# Substitutions in a minibinder against a Myxococcota nucleotidyltransferase domain-containing protein

Target sequence: MGTADASSTVGRDAVVVRLRGFFESWQPEFAAVYLFGSEARGEARPDSDVDIAVIRKERAQHPSERLHADLAGALERVIDRPVEVIDLEGAPVDLVHRILTDAILIHETDRSKRIAVETRRRAEYFDMKPILAAYRHLPSAE

Starting binder: SSKEEALREFLKFKREIRKELEKIIVKSETLSEFLKALKKVYEKFAKKAKNEEQMKLLKNLVENAIKIFKEVHKR

Predicted starting complex, target first:
């Protein structure tokens, strides 16, 4: 752990400040933006990817992939590290659960939509909990 | 078949409850406000429940709604 712990926390805080600063000047296409993963937990290495989750403000009639790729590119220029963008509305239920456990809210333009989406995705996880628990008890390589 | 009809009714009951729960989770600003609204939702659907499985579902969804409310309204 050594000196890396202090550097990781300082790096995380700096990343959060820079991300929030970016969204002050950005046109709001997203209801909410989160930092998650190792960076959000303060466990990132200096060369780790930065993981971003988003909720779109509007349901697009067109594919959202260009919007996400453009955001990733813009954020990469700001923080000088690779950025991955995940759509919270489309991600697998178990991944959404992990994201929401440790996520840091970076940007919010539509609180009602953010709460509605988080509510739906958490409810889906509760629907899956008995299946996930049964799966863990199955005989496996463990 | 009658199994398919029972499943459809169970899922319809679930969807109706989840719709009402989402509304009050989004709308409520405080836990107190939420719990008042939650009581009304519970009473409404308890009267509609046709069997023990539907009552069990209702209780589970209400329990989970409290957990969800606290999480989505965190800073």
């Amino acid at each position: 752990m050594g000196t890396a712990d202090a550097s990781s926390t300082v790096g995380r805080d700096a990343v959060v400040v820079r991300l929030r600063g970016f969204f002050e000047s950005w046109q709001p296409e997203f209801a909410a933006v989160y930092l998650f993963g190792s960076e959000a937990r303060g466990e990132a290495r200096p060369d780790s990817d930065v993981d971003i989750a988003v909720i779109r403000k509007e349901r697009a009639q067109h594919p959202s992939e260009r919007l996400h790729a453009d955001l990733a590119g813009a954020l990469e220029r700001v923080i000088d590290r690779p950025v991955e963008v995940i759509d919270l509305e489309g991600a697998p239920v178990d991944l959404v659960h992990r994201i929401l456990t440790d996520a840091i809210l970076i940007h919010e333009t539509d609180r009602s939509k953010r709460i509605a989406v988080e509510t739906r995705r958490r409810a889906e996880y509760f629907d899956m909990k008995p299946i996930l628990a049964a799966y863990r008890h199955l005989p496996s390589a463990e | 078949s009658s199994k398919e009809e029972a499943l459809r009714e169970f899922l319809k009951f679930k969807r109706e409850i989840r719709k009402e729960l989402e509304k009050i989770i989004v709308k409520s600003e405080t836990l107190s406000e939420f719990l008042k609204a939650l009581k009304k939702v519970y009473e409404k659907f308890a009267k509609k429940a046709k069997n023990e499985e539907q009552m069990k579902l209702l209780k589970n969804l209400v329990e989970n709604a409290i957990k969800i409310f606290k999480e989505v309204h965190k800073r």

All structures and binding effects described here were predicted by computation, and none was measured experimentally.

## Step 1: E22Q, N64S, V72L

Binder E22, in helix 1, touched target T119 and paired with R120. In helix 3, N64 lay against target F126, and V72 against I115 and E118. Computed binding was much weaker with these substitutions. No reliable pose emerged to show why, and the starting binder remained the working design.

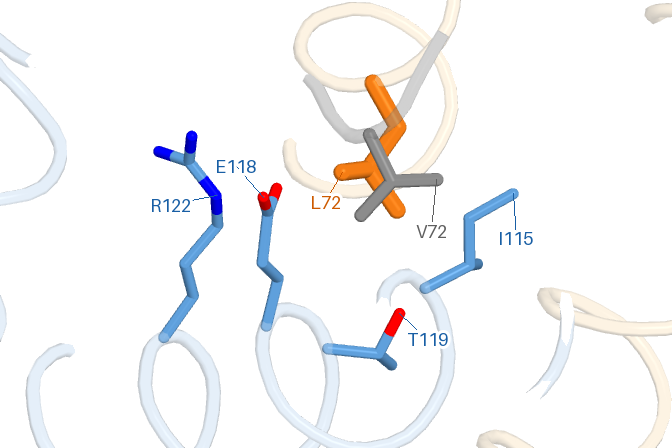
V72L, with the old side chain gray, the new one orange, and target I115, E118, T119 and R122 blue. Dashes in these pictures mark polar contacts in a single prediction; some don't hold up in repeat predictions, and the text doesn't count them.

## Step 2: N64Y, V72R

The binder's contact with target F126 became aromatic, and the valine on target I115 and E118 became charged. The pair was predicted to weaken binding greatly. The binder could not be placed reliably, perhaps because the larger side chains crowded the interface.

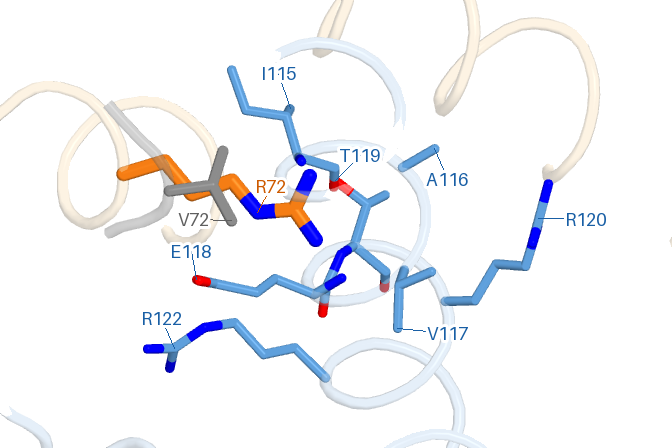
V72R superimposed on the earlier pose, near target I115, E118 and R122.

## Step 3: K14Y, K67R

In helix 1, K14 formed a salt bridge with target D127, while K67 in helix 3 had no lasting partner. The substitutions stabilized the modelled complex and were kept. Y14 hydrogen-bonded to target D127 and reached I131, R67 met target F126, and binder K3 and L7 gained contacts around target Y135. Tyrosine plausibly suited this spot by serving both an acidic and a nonpolar neighbor.

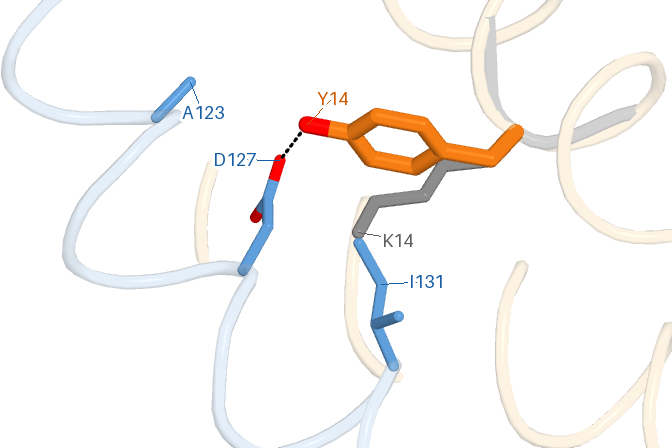
K14Y beside target D127 and I131, with the old binder superimposed on the new pose.

## Step 4: K3V, F10R, Y14H

Along helix 1, K3 touched target Y135 and S140, F10 covered I131 and A134, and Y14 spanned D127 and I131. Computed binding was weaker. V3 and R10 lost hold of the target, and H14 retained only D127, suggesting that the hydrophobic patch needed covering.

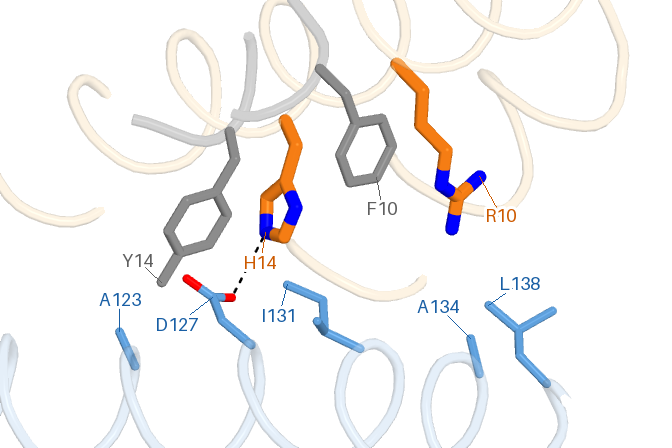
Y14H and F10R near target D127, I131 and A134.

## Step 5: N60Q, I68L

In helix 3, N60 rested on target P130, and I68 sat among target T119, R122, A123 and F126. These changes weakened predicted binding. Q60 kept its contact, but L68 lost target T119 and binder N64 let go of F126. Isoleucine's branching may have fitted better.

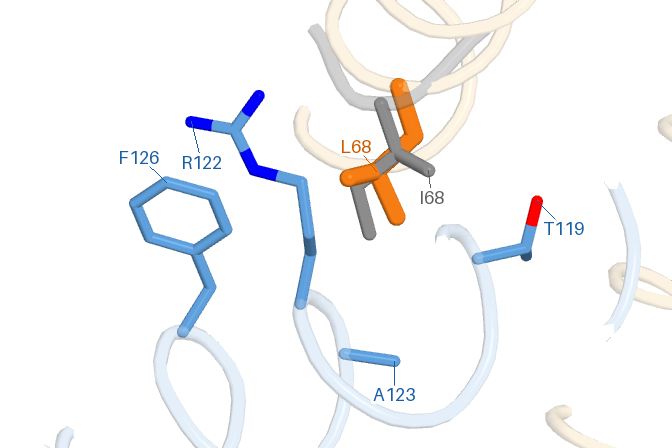
I68L among target T119, R122, A123 and F126.

## Step 6: R18E, I68P, R75V

R18 in helix 1 touched target A123 and paired with D127, I68 lay between target T119 and F126, and the binder's terminal R75 had no settled contact. The modelled complex was severely destabilized, leaving no trustworthy pose. Proline probably disrupted helix 3, and glutamate may have repelled target D127.

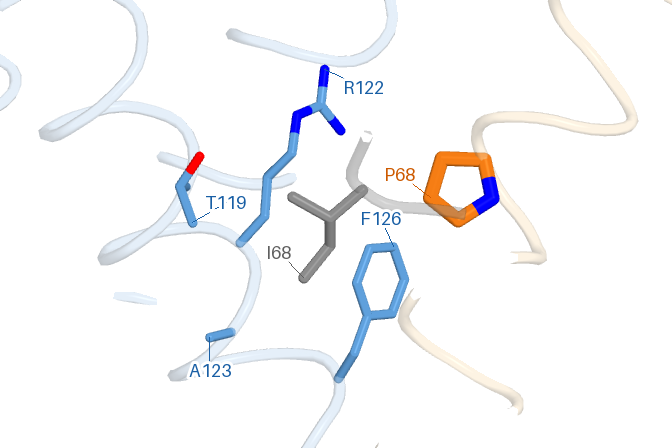
I68P superimposed on the earlier pose, near target T119, R122, A123 and F126.

## Step 7: V72W, R75I

Binder V72 contacted target I115 and E118 and made a backbone hydrogen bond to R114, while R75 was unengaged. Computed binding was much weaker. W72 lay against target R111, R114 and I115, I75 stayed free, and binder F10 and R18 lost contacts. The bulky indole may have shifted the whole binder.

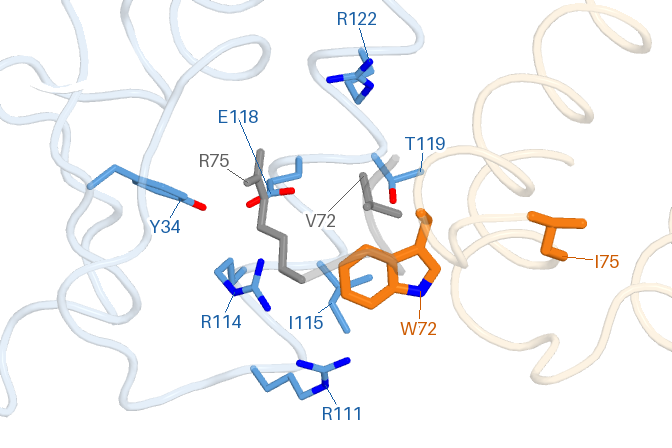
V72W and R75I near target R111, R114, I115 and E118.

## Step 8: S2L, A6L, F10L

Early in helix 1, S2 had no regular partner, A6 grazed target L138 and P139, and F10 covered target I131 and A134. The leucines strengthened predicted binding and entered the working design. L2 brushed target P139 and A141, L6 settled onto L138 and P139, and L10 kept A134. Better coverage of this nonpolar target loop probably helped. In this model, the distant binder R75 also engaged the target.

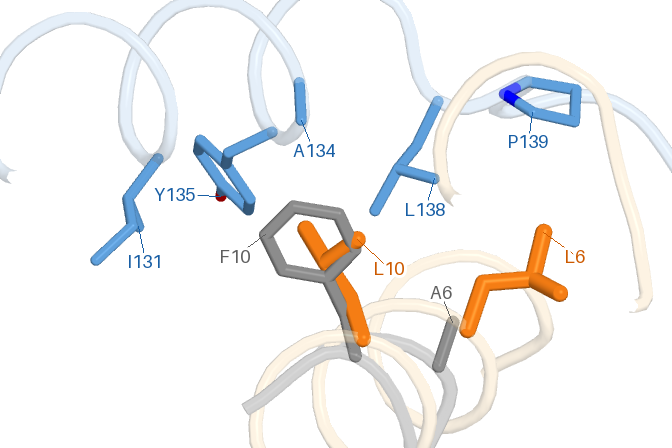
F10L and A6L near target I131, A134, L138 and P139.

## Step 9: L6I, V72L, R75K

Binder L6 touched target L138 and P139, and V72 touched I115 and E118. R75 now lay against target Y34, L105 and R114, bonded to the L100 and A103 backbone, and paired with E118. The substitutions strongly destabilized the predicted complex. I6 and L72 kept their partners, K75 disengaged, and binder K3, E53 and E71 lost some packing. Altered branching may have disturbed the fit.

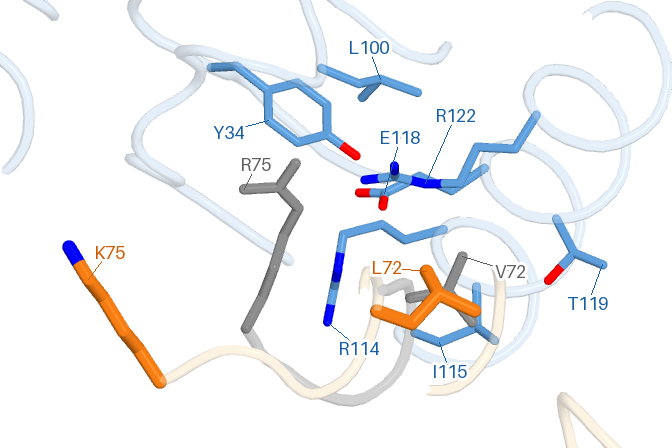
V72L and R75K near target Y34, R114, I115 and E118.

## Step 10: E22D, L61R, E71Q

Binder E22 touched target T119. In helix 3, L61 touched target D127 and E71 paired with R122. Computed binding was far weaker. D22 kept its contact, Q71 hydrogen-bonded to target R122, and R61 gained a salt bridge to D127 while binder R18 lost its own. The two binder arginines may have competed for one carboxylate.

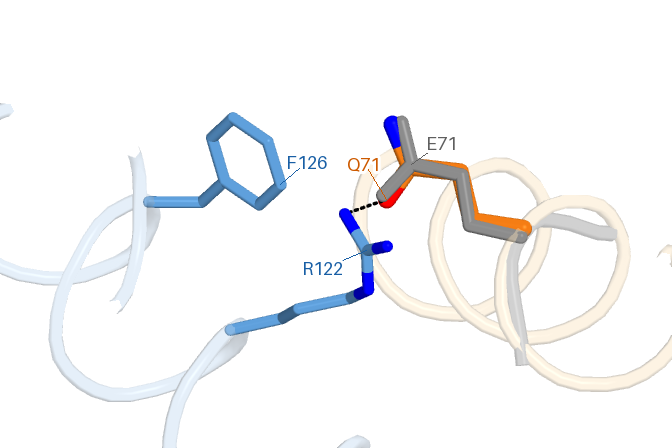
E71Q beside target R122 and F126.

## Step 11: E22D, R75K

Binder E22 rested on target T119, and R75 occupied the site around target Y34 and E118. Together the substitutions weakened predicted binding. D22 only grazed its partner, K75 came free, and helix 1 traded target loop contacts for M128. Preserving charge was apparently insufficient when reach and shape changed.

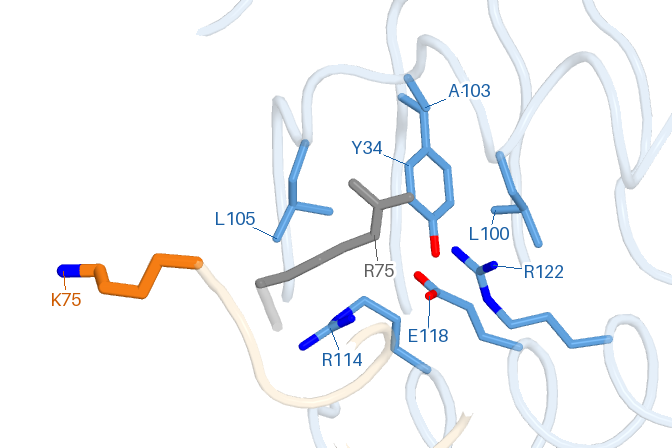
R75K near target Y34, L105, R114 and E118.

## Step 12: K3M, R67E, R75Q

Binder K3 touched target Y135, L138 and S140, R67 lay on F126, and R75 held its network around E118. The modelled complex was destabilized. M3 retained only target S140, Q75 only L105, and E67 nothing. Any of these losses could have contributed.

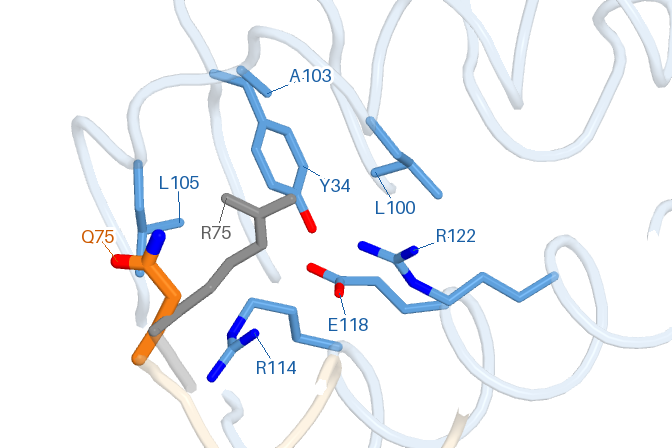
R75Q near target Y34, L105, R114 and E118.

## Step 13: E5K, R67K, R75N

E5 in helix 1 had no persistent contact, R67 touched target F126, and R75 reached target L105 and its surroundings. Computed binding was essentially unaltered, and the working design stayed as it was. K5 remained free, K67 kept target F126, and N75 kept only L105. The elaborate R75 network therefore seemed dispensable, hinting that accompanying substitutions contributed to the earlier losses.

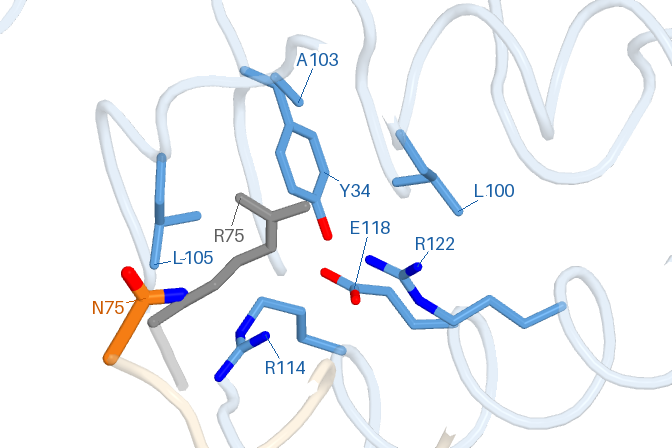
R75N near target Y34, L105, R114 and E118.

## Step 14: I25L, E71D, H73A

I25 in helix 1 touched target T119. In helix 3, E71 paired with target R122, and H73 hydrogen-bonded to R111 and touched I115. The changes greatly weakened predicted binding. L25 and D71 kept their partners, but A73 lost both, and binder E22 left target T119. Removing histidine was a plausible cause, though it was not tested alone.

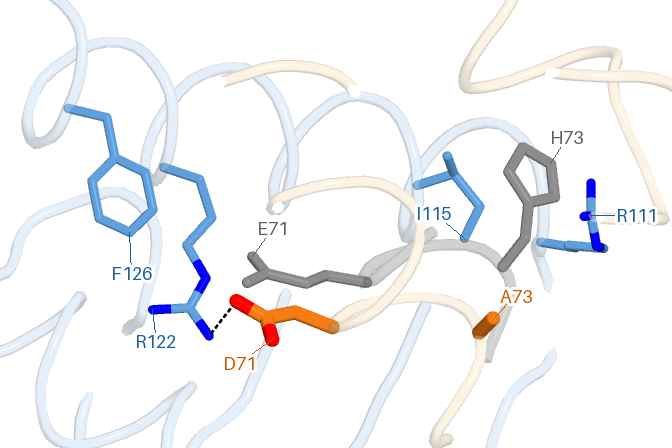
E71D and H73A near target R111, I115 and R122.

## Step 15: L7F, N60A, E71L

L7 in helix 1 touched target Y135, N60 rested on P130, and E71 paired with R122. The substitutions stabilized the predicted complex and were carried forward. F7 spanned target I131, Y135 and L138, A60 kept P130, and L71 lay against R122 and F126. Broader nonpolar contact seemingly outweighed the lost salt bridge.

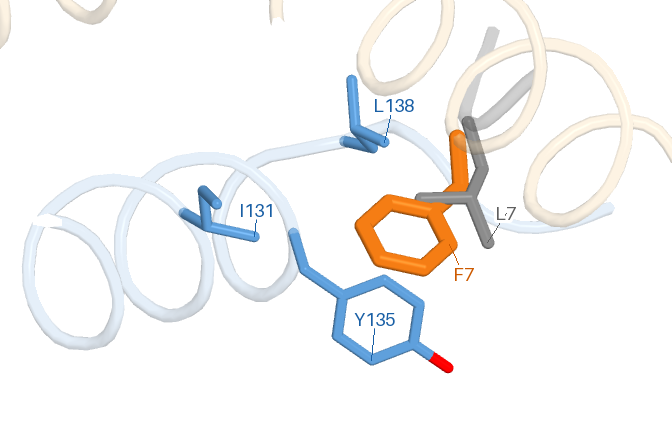
L7F among target I131, Y135 and L138.

## Step 16: Y14H, L57M, L61Y

Binder Y14 hydrogen-bonded to target D127 and touched I131. In helix 3, L57 covered target P130 and I131, and L61 touched D127. Computed binding was weaker. H14 and M57 retained only target I131, while Y61 added P130. As in step 4, histidine did only part of tyrosine's job, which may have contributed.

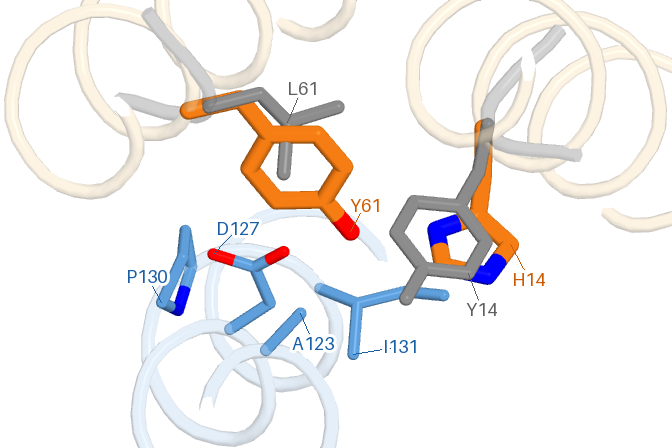
Y14H and L61Y near target D127, P130 and I131.

## The resulting design

The best design came from step 15 and carried S2L, A6L, L7F, F10L, K14Y, N60A, K67R and E71L. Its interface was modelled with confidence, and its predicted binding was far better than the starting binder's.

Final sequence: SLKEELFRELLKFYREIRKELEKIIVKSETLSEFLKALKKVYEKFAKKAKNEEQMKLLKALVENAIRIFKLVHKR

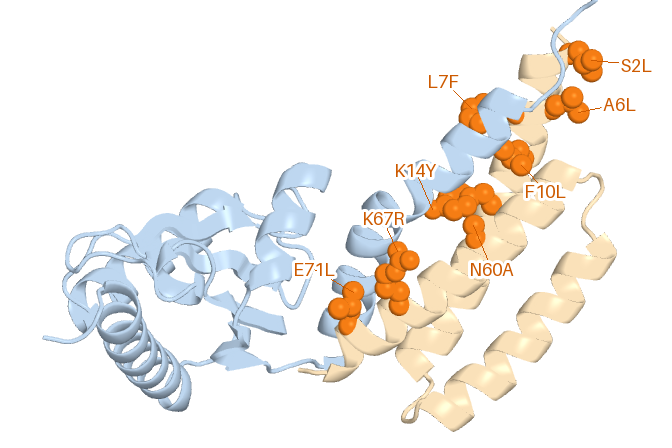
The final complex, with the target pale blue, the binder pale orange, and side chains differing from the start as orange spheres.

## What the target wanted

The predictions favored nonpolar side chains at binder positions 6, 7 and 10, covering the target from I131 to P139, with K3 alongside. They favored tyrosine at 14 and arginine at 18 around target D127. In helix 3, the preferred set was N64, arginine or lysine at 67, I68 and L71 around target F126, followed by a compact V72 on target I115 and H73 bonded to R111. Position 75 tolerated asparagine.

Designs fared worse in the predictions with larger residues at 72, proline or leucine at 68, histidine at 14, aspartate at 22, alanine at 73, arginine at 10 or 61, or glutamate at 18 or 67. Because substitutions always came in groups, each of these preferences remained an inference.